# Fitting an antibody to the charged strands and loops of a DUF2642 protein

The site on this DUF2642 domain-containing protein from Paenibacillus mixes acidic, basic and hydrophobic side chains across its strands and loops. A binder has to cover the greasy patches while leaving nearby charges with either a partner or access to water. All structures and binding outcomes here are computed rather than measured.

Target sequence: MIEELRIAAMYHQRVILTLQDGDLITGVVEMSTDPTRVKIRCIDGLVWVPYEDIVNVNRLITLH

Starting antibody Fv: VH: QVQLVQSGAEVKKPGSSVKVSCKASGGDFKEGVLHWVRQAPGQGLEWMGEILLRKGRTDYNQRFKGRVTITADESTSTAYMELSSLRSEDTAVYYCARRVYNDDAYLIDIWGQGTLVTVSS VL: DIVMTQTPLSLSVTPGQPASISCRSSQSLLNSNGINDLHWYLQKPGQSPQLLIYEGSNRFSGVPDRFSGSGSGTDFTLKISRVEAEDVGVYYCMQDFQLPYTFGQGTKLEIK

Predicted complex (target, then binder):
């Protein structure tokens, strides 16, 4: 999971996160020094998602 | 034009709780993130926490976790911050502020007028 | 927590003269998208904070062009090319690179 997020951040890819409650968050990954959470820049704003809440990461491989 | 209007000043005793409201007008209430920031008299700004309005997700400054609760009511376009177990050092002006999309960025650019909460014996 | 350190803490300026405020962070604020998560606010006397500069160097809408921001990583500067009476207040830098969001201590600008 975390490695997929690092790859997405490195290549500036959008992701779809599936959370434990079934919720979906779509956005651009930004990695910080926080060891417990990932920052997602989504349509609603900056969202912080605990890694333990993420059950799946789909990287959207597009140009832009 | 989006505006944030906060509830009036309050005087509280130590050990009690306070709930400050922040009513949004204009724009889409569910858009963006609403923050709470406080300022003790003569002091700087301190971020307390935020709520992602569309999904209800909250994040708190760990300094306040356990004492601060941030909620929102879409039907009234109003957000709330409740601070419990008040101490004299909680005397401050409490601001709500909204992060919305502007200038191709998500910016905290709309602030309420502030709510003075005084905690005294 | 990321510590934001502003210098000077107080500044007295003759109208028409330049002013410069430094903000240093305890770690880099340059995110993985190449954007500095550093913003500048002005709080005029008796008012709520207002956004001046976002992402290190971008002027917010309606902010006069005498305000400029520069810097990257850990070292940032806000400059006012010609100070006017309406610029009086306290200037804060703020980071949203990671939680908790933190502000500098503030720099009080006064007219001499």
């Amino acid at each position: 999971m975390i490695e997929e997020l690092r790859i997405a951040a490195m290549y500036h890819q959008r992701v779809i996160l599936t959370l434990q409650d079934g919720d979906l968050i779509t956005g651009v990954v930004e990695m910080s020094t926080d060891p417990t959470r990932v920052k997602i820049r989504c349509i609603d704003g900056l969202v912080w998602v605990p890694y333990e809440d993420i059950v799946n990461v789909n990287r959207l491989i597009t140009l832009h | 034009q989006v505006q944030l209007v906060q509830s009036g000043a309050e005087v509280k005793k130590p050990g009690s709780s306070v709930k400050v409201s922040c009513k949004a007008s204009g724009g889409d209430f569910k858009e963006g993130v609403l923050h709470w920031v406080r300022q003790a008299p003569g002091q700087g700004l301190e971020w307390m926490g935020e709520i992602l309005l569309r999904k209800g997700r909250t994040d708190y400054n760990q300094r306040f976790k356990g004492r601060v609760t941030i909620t929102a009511d879409e039907s009234t376009s109003t957000a709330y911050m409740e601070l419990s177990s008040l101490r004299s050092e909680d005397t401050a002006v409490y601001y709500c502020a909204r992060r919305v999309y502007n200038d191709d960025a998500y910016l905290i650019d709309i602030w309420g007028q502030g709510t003075l909460v005084t905690v005294s014996s | 927590d990321i510590v934001m350190t502003q210098t000077p803490l107080s500044l007295s300026v003759t109208p028409g003269q330049p002013a410069s405020i430094s903000c240093r962070s305890s770690q880099s604020l340059l995110n993985s998208n190449g954007i500095n998560d550093l913003h500048w606010y002005l709080q005029k006397p008796g008012q709520s904070p207002q956004l001046l500069i976002y992402e290190g160097s971008n002027r917010f809408s309606g902010v006069p062009d005498r305000f400029s921001g520069s810097g990257s990583g850990t070292d940032f500067t806000l400059k006012i090319s010609r100070v006017e009476a309406e610029d009086v207040g306290v200037y804060y830098c703020m980071q949203d690179f990671q939680l908790p969001y933190t502000f500098g201590q503030g720099t009080k600008l006064e007219i001499k």

Residues are numbered sequentially along each chain, and binder residues are marked heavy or light. Each trial is made from, and compared with, the best design so far, called the template.

## 1. Heavy R99T and V100R

Making heavy R99T and V100R together in CDR-H3 gives a predicted gain. Heavy R99 rests against target L46, whereas threonine makes no lasting contact, and neither residue at position 100 engages the target. The contacts do not explain the gain, and neither edit can be credited alone. Both enter the template.

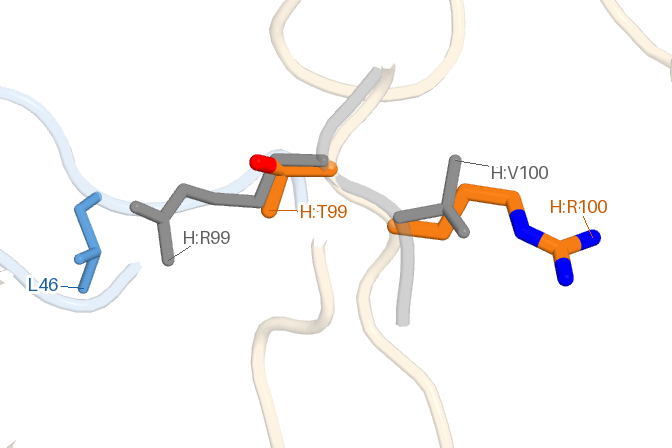
Heavy R99T and V100R are shown with target L46, with old side chains in gray, new ones in orange and the target in blue. Only one of the repeated predictions is pictured each time, with dashes for its possible hydrogen bonds; a bond that most other predictions lack is treated as absent in the text.

## 2. Heavy G32I

With heavy G32I in CDR-H1, predicted binding is weaker. Glycine just grazes target D44, and isoleucine holds no contact at all. A branched side chain may restrict the backbone shape that lets this loop approach the target. Glycine stays.

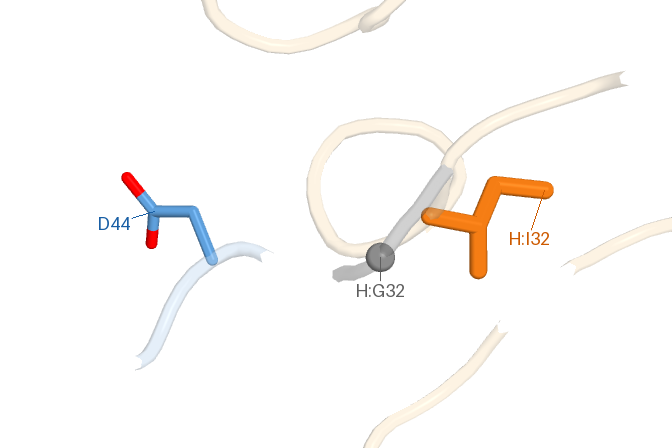
Heavy G32I is shown with target D44.

## 3. Heavy V33I

Heavy V33I, the next position in CDR-H1, yields a better predicted binder. Valine only brushes target D44, G45 and L46, while isoleucine settles against G45 and L46. Target D44 also gains a hydrogen bond from the heavy G32 backbone and packing from heavy Y106. The extra carbon probably closes a small gap, and the edit is carried forward.

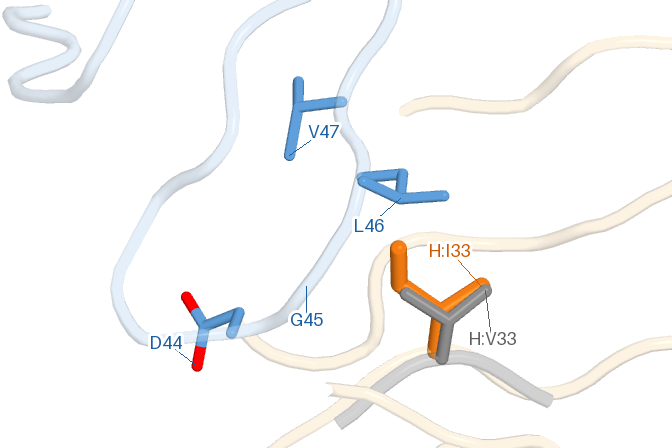
Heavy V33I is shown with target D44, G45, L46 and V47.

## 4. Light N31S

Light N31S in CDR-L1 leaves predicted binding about the same. Asparagine lies against target E30 and hydrogen-bonds to it, but the shorter serine hardly reaches it. Light Q98 also loses its bond to the target T33 backbone. These bonds may add little, perhaps because water can replace them. The template keeps asparagine.

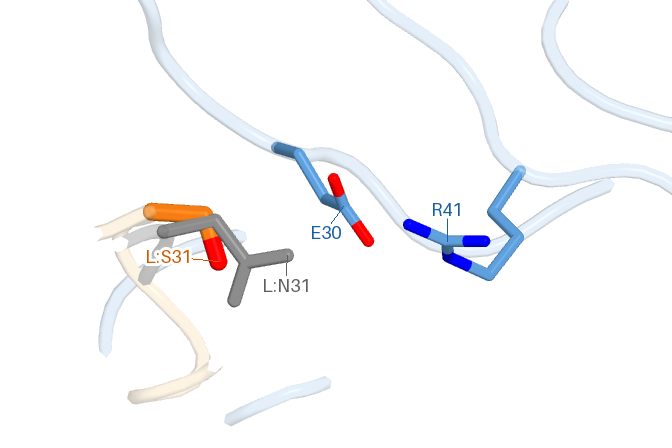
Light N31S is shown with target E30 and R41.

## 5. Light D96L and L99Y

The CDR-L3 pair light D96L and L99Y brings a large predicted loss. In the template, light D96 touches target L46 and bonds through its backbone to target K39, while light L99 sits against target R37 and W48. The variant cannot be placed reliably, so its contacts are unknown. Added bulk may crowd these strands, but either edit could be responsible. Neither is kept.

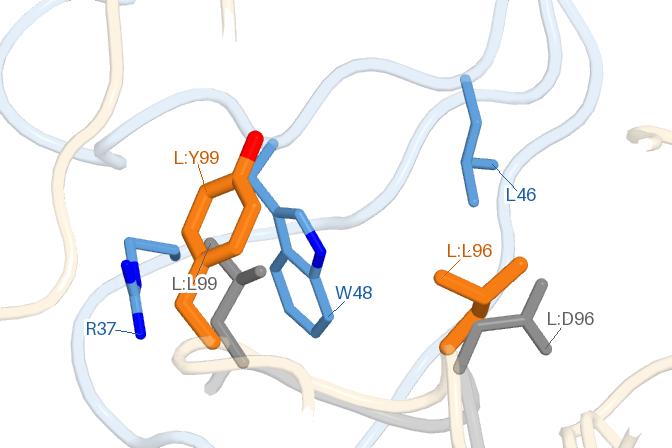
Light D96L and L99Y are shown with target R37, L46 and W48.

## 6. Light D37R

With light D37R in CDR-L1, the design is predicted to bind far worse. Aspartate forms salt bridges with target K39 and R41, despite lying near the like-charged target E30. The arginine variant has no dependable modelled arrangement. The likely cause is that a long, positive side chain removes both bridges and repels the former partners. Aspartate remains.

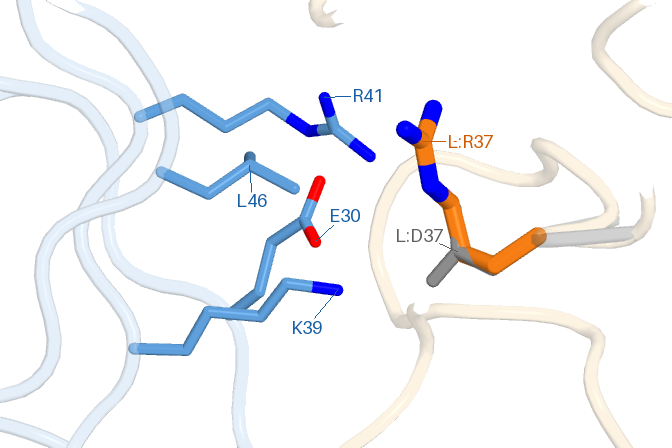
Light D37R, laid onto the template's pose, is shown with target E30, K39, R41 and L46.

## 7. Heavy K55W

Heavy K55W in CDR-H2 makes a poorer predicted binder. Lysine lies along target D23, forms a salt bridge with it and bonds to the target L24 backbone. Tryptophan offers only packing, against target D23 and I25. Heavy L52 and Y106 also lose their packing with target D44, and light Q98 its bond to the target T33 backbone. A bulky ring seems ill suited to this polar spot, and the edit is dropped.

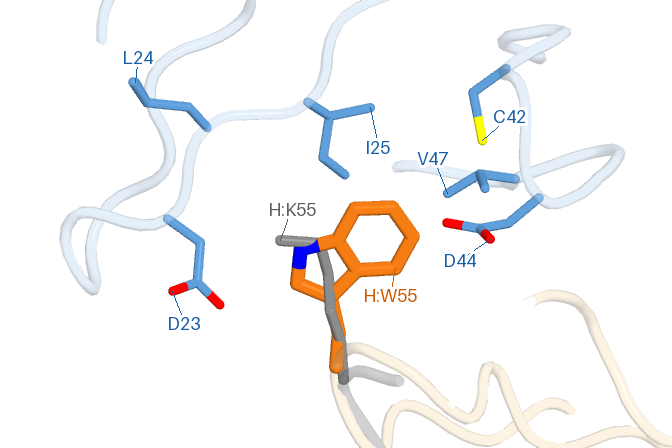
Heavy K55W is shown with target D23, L24, I25 and D44.

## 8. Heavy I33T

Heavy I33T in CDR-H1 is a predicted loss. Where isoleucine covers target G45 and L46, threonine only skims L46, and the heavy G32 backbone bond to target D44 disappears. Threonine is about the size of valine and more polar, which supports the idea that this position needs hydrophobic reach. Isoleucine stays.

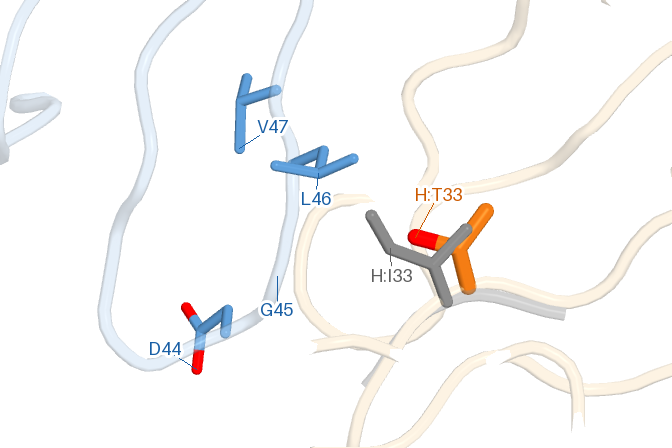
Heavy I33T is shown with target D44, G45, L46 and V47.

## 9. Light F97E

Predicted binding is weaker after light F97E in CDR-L3. Phenylalanine leans on target S32 and bonds through its backbone to target K39. Glutamate gives up the K39 bond, instead touching and hydrogen-bonding to target S32 and T33.

Elsewhere, light S32 engages target M31, heavy Y106 trades packing with target C42 and I43 for L46, and heavy G32 loses its bond to target D44. The new polar contacts may not repay this rearrangement and the cost of stripping water from a carboxylate. The template keeps phenylalanine.

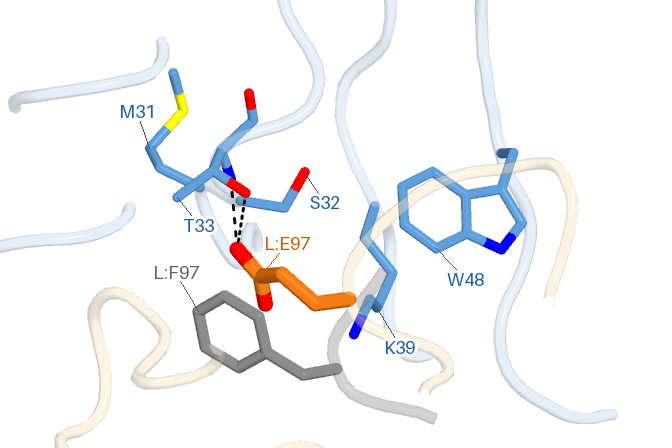
Light F97E is shown with target M31, S32, T33 and K39.

## 10. Light N33M

Light N33M in CDR-L1 makes little difference to predicted binding. Both side chains rest against target H12 and E30, but only asparagine hydrogen-bonds to them. Methionine's packing may make up for the missing bonds. The edit is not adopted.

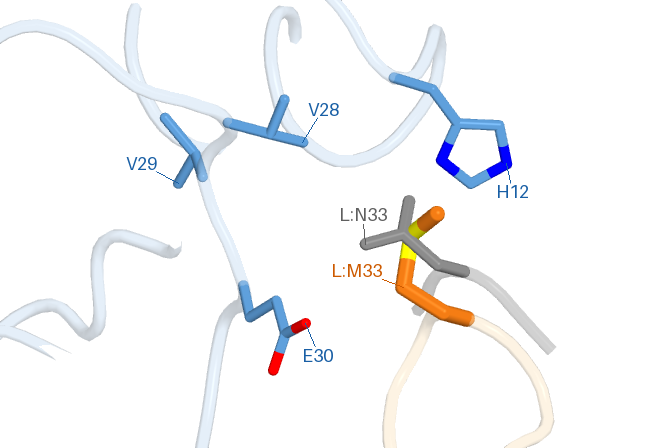
Light N33M is shown with target H12, V28, V29 and E30.

## 11. Heavy I33L

Heavy I33L in CDR-H1 is predicted to bind about as well as the template. Leucine covers target G45 and L46 just as isoleucine does. Taken with valine and threonine, this suggests that size and hydrophobicity matter more here than where the side chain branches. Isoleucine is retained.

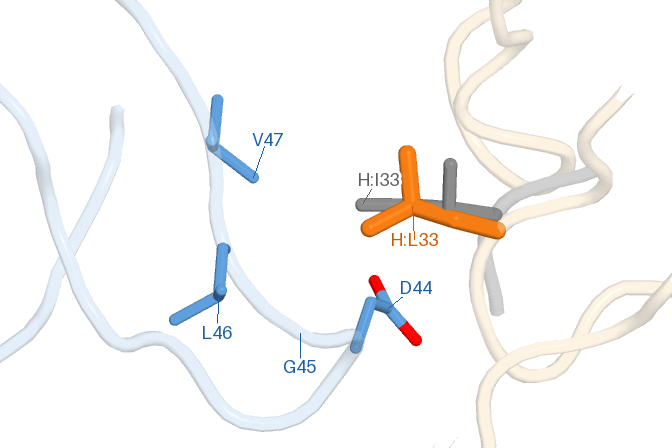
Heavy I33L is shown with target D44, G45, L46 and V47.

## 12. Heavy Y106S

Heavy Y106S in CDR-H3 makes predicted binding stronger. Tyrosine spreads over target C42 through G45 and bonds to the backbone of C42 and I43. Serine instead hydrogen-bonds to target R41 and touches target L46.

Other residues take up the vacated loop: heavy I33 meets target D44, heavy T99 bonds to that residue's backbone, and heavy Y101 rests on target I43. Light Q98 loses contact with target W48 and the target T33 backbone. Removing the ring plausibly lets the heavy chain fit more closely around the loop. Serine joins the template.

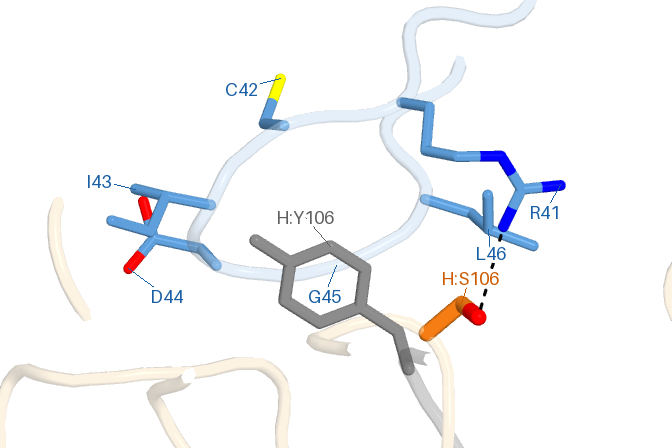
Heavy Y106S is shown with target R41 through L46.

## 13. Heavy K30Y and D59L

Combining heavy K30Y in CDR-H1 with heavy D59L in CDR-H2 leaves predicted binding essentially unchanged. Position 30 loses a glancing contact with target D44. Heavy D59 only grazes target R37 and W48 in this template, while leucine sits against W48. The edits may each be neutral or may cancel out, and neither is carried forward.

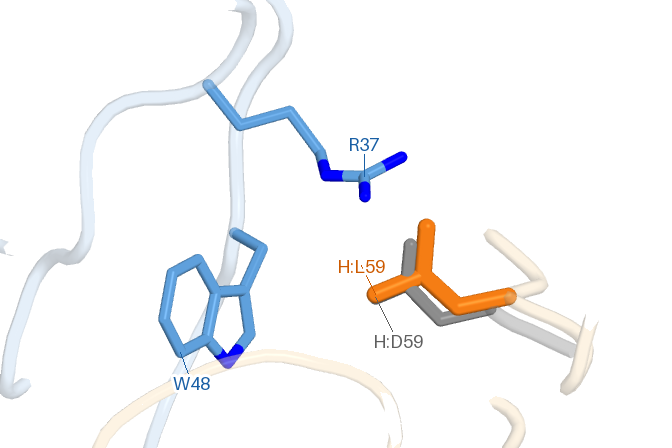
Heavy D59L is shown with target R37 and W48.

## 14. Light D96V

Light D96V in CDR-L3 is predicted to be about neutral. Valine preserves both the backbone bond to target K39 and the packing with target L46, so the charge appears dispensable. This casts suspicion on light L99Y in trial 5, although leucine is larger than valine and the template has since changed. Aspartate stays.

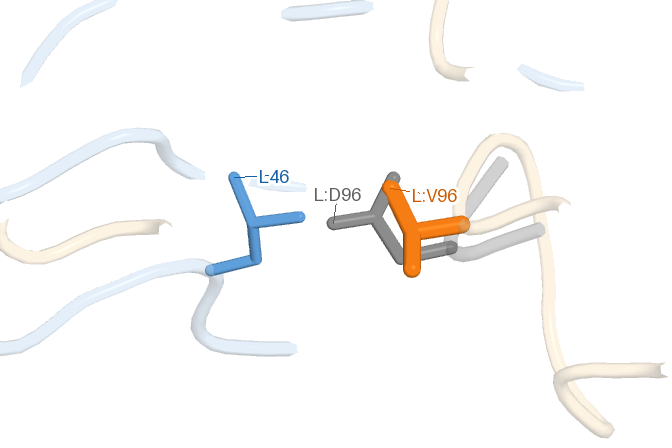
Light D96V is shown with target L46.

## 15. Heavy K55N and light F60A

Heavy K55N in CDR-H2 with light F60A in CDR-L2 produces a better predicted binder. Asparagine replaces lysine's salt bridge and packing at target D23 with a hydrogen bond. Light position 60 has no persistent target contact before or after.

Heavy R54 gains a bond to the target L24 backbone, and heavy S106 to the backbone of target I43 and D44. Packing is lost between heavy S106 and target L46, and between light L99 and target R37. A compact polar residue at heavy 55 may let the heavy loops reach the target backbone, but the two edits are not tested separately. Both are kept.

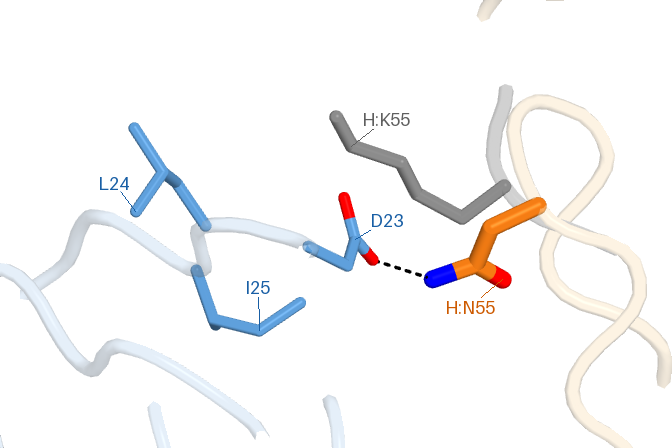
Heavy K55N is shown with target D23, L24 and I25.

## 16. Light Q27R

With light Q27R in CDR-L1, predicted binding holds about level. Glutamine scarcely reaches target T33, whereas arginine lies against it, as light F97 now does too. Extra contact with this loop seems to add little, and the template keeps glutamine.

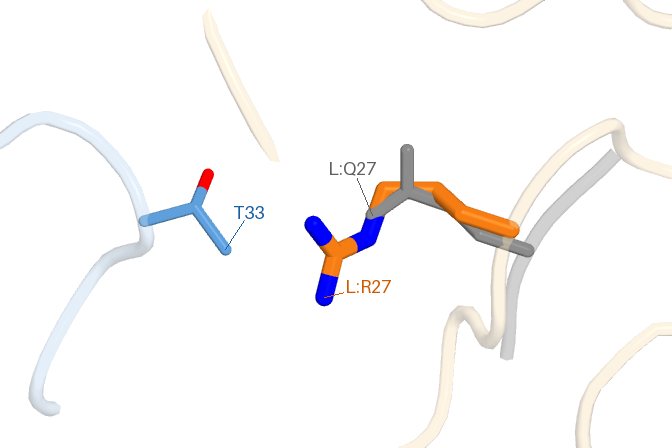
Light Q27R is shown with target T33.

## The final design and what this target wants

The best design is the template from trial 15, carrying heavy V33I, K55N, R99T, V100R and Y106S, plus light F60A. It is predicted to bind far better than the start, and its interface is modelled with confidence.

Final sequence: VH: QVQLVQSGAEVKKPGSSVKVSCKASGGDFKEGILHWVRQAPGQGLEWMGEILLRNGRTDYNQRFKGRVTITADESTSTAYMELSSLRSEDTAVYYCARTRYNDDASLIDIWGQGTLVTVSS VL: DIVMTQTPLSLSVTPGQPASISCRSSQSLLNSNGINDLHWYLQKPGQSPQLLIYEGSNRASGVPDRFSGSGSGTDFTLKISRVEAEDVGVYYCMQDFQLPYTFGQGTKLEIK

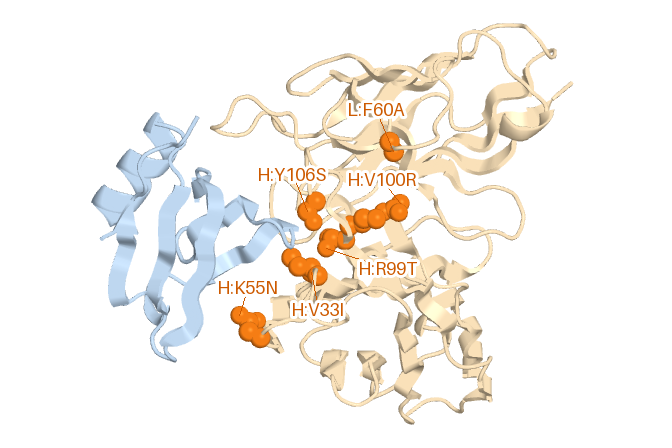
The whole final complex is shown with the target in pale blue, the binder in pale orange and side chains that differ from the start as orange spheres.

The predictions favor a close heavy-chain fit around target I43 through L46: glycine at heavy 32, isoleucine or leucine at heavy 33, and a small polar serine at heavy 106, with heavy T99 and Y101 alongside. In the final model, heavy R54 pairs with target D23 and D44, and heavy R57 with target D21 and D53, though neither is varied. Heavy 55 appears to prefer a polar partner for target D23.

On the light chain, the predictions favor an acid at 37, facing target K39 and R41, and keeping phenylalanine at 97. Light L99 and Y101 cover target W48. Light 27, 31, 33 and 96 each tolerate a substitution without a predicted gain.

The changes to avoid are a positive charge at light 37, an acid at light 97, enlarging light 96 and 99 together, bulk at heavy 32, a large ring at heavy 55, and a short or polar side chain at heavy 33.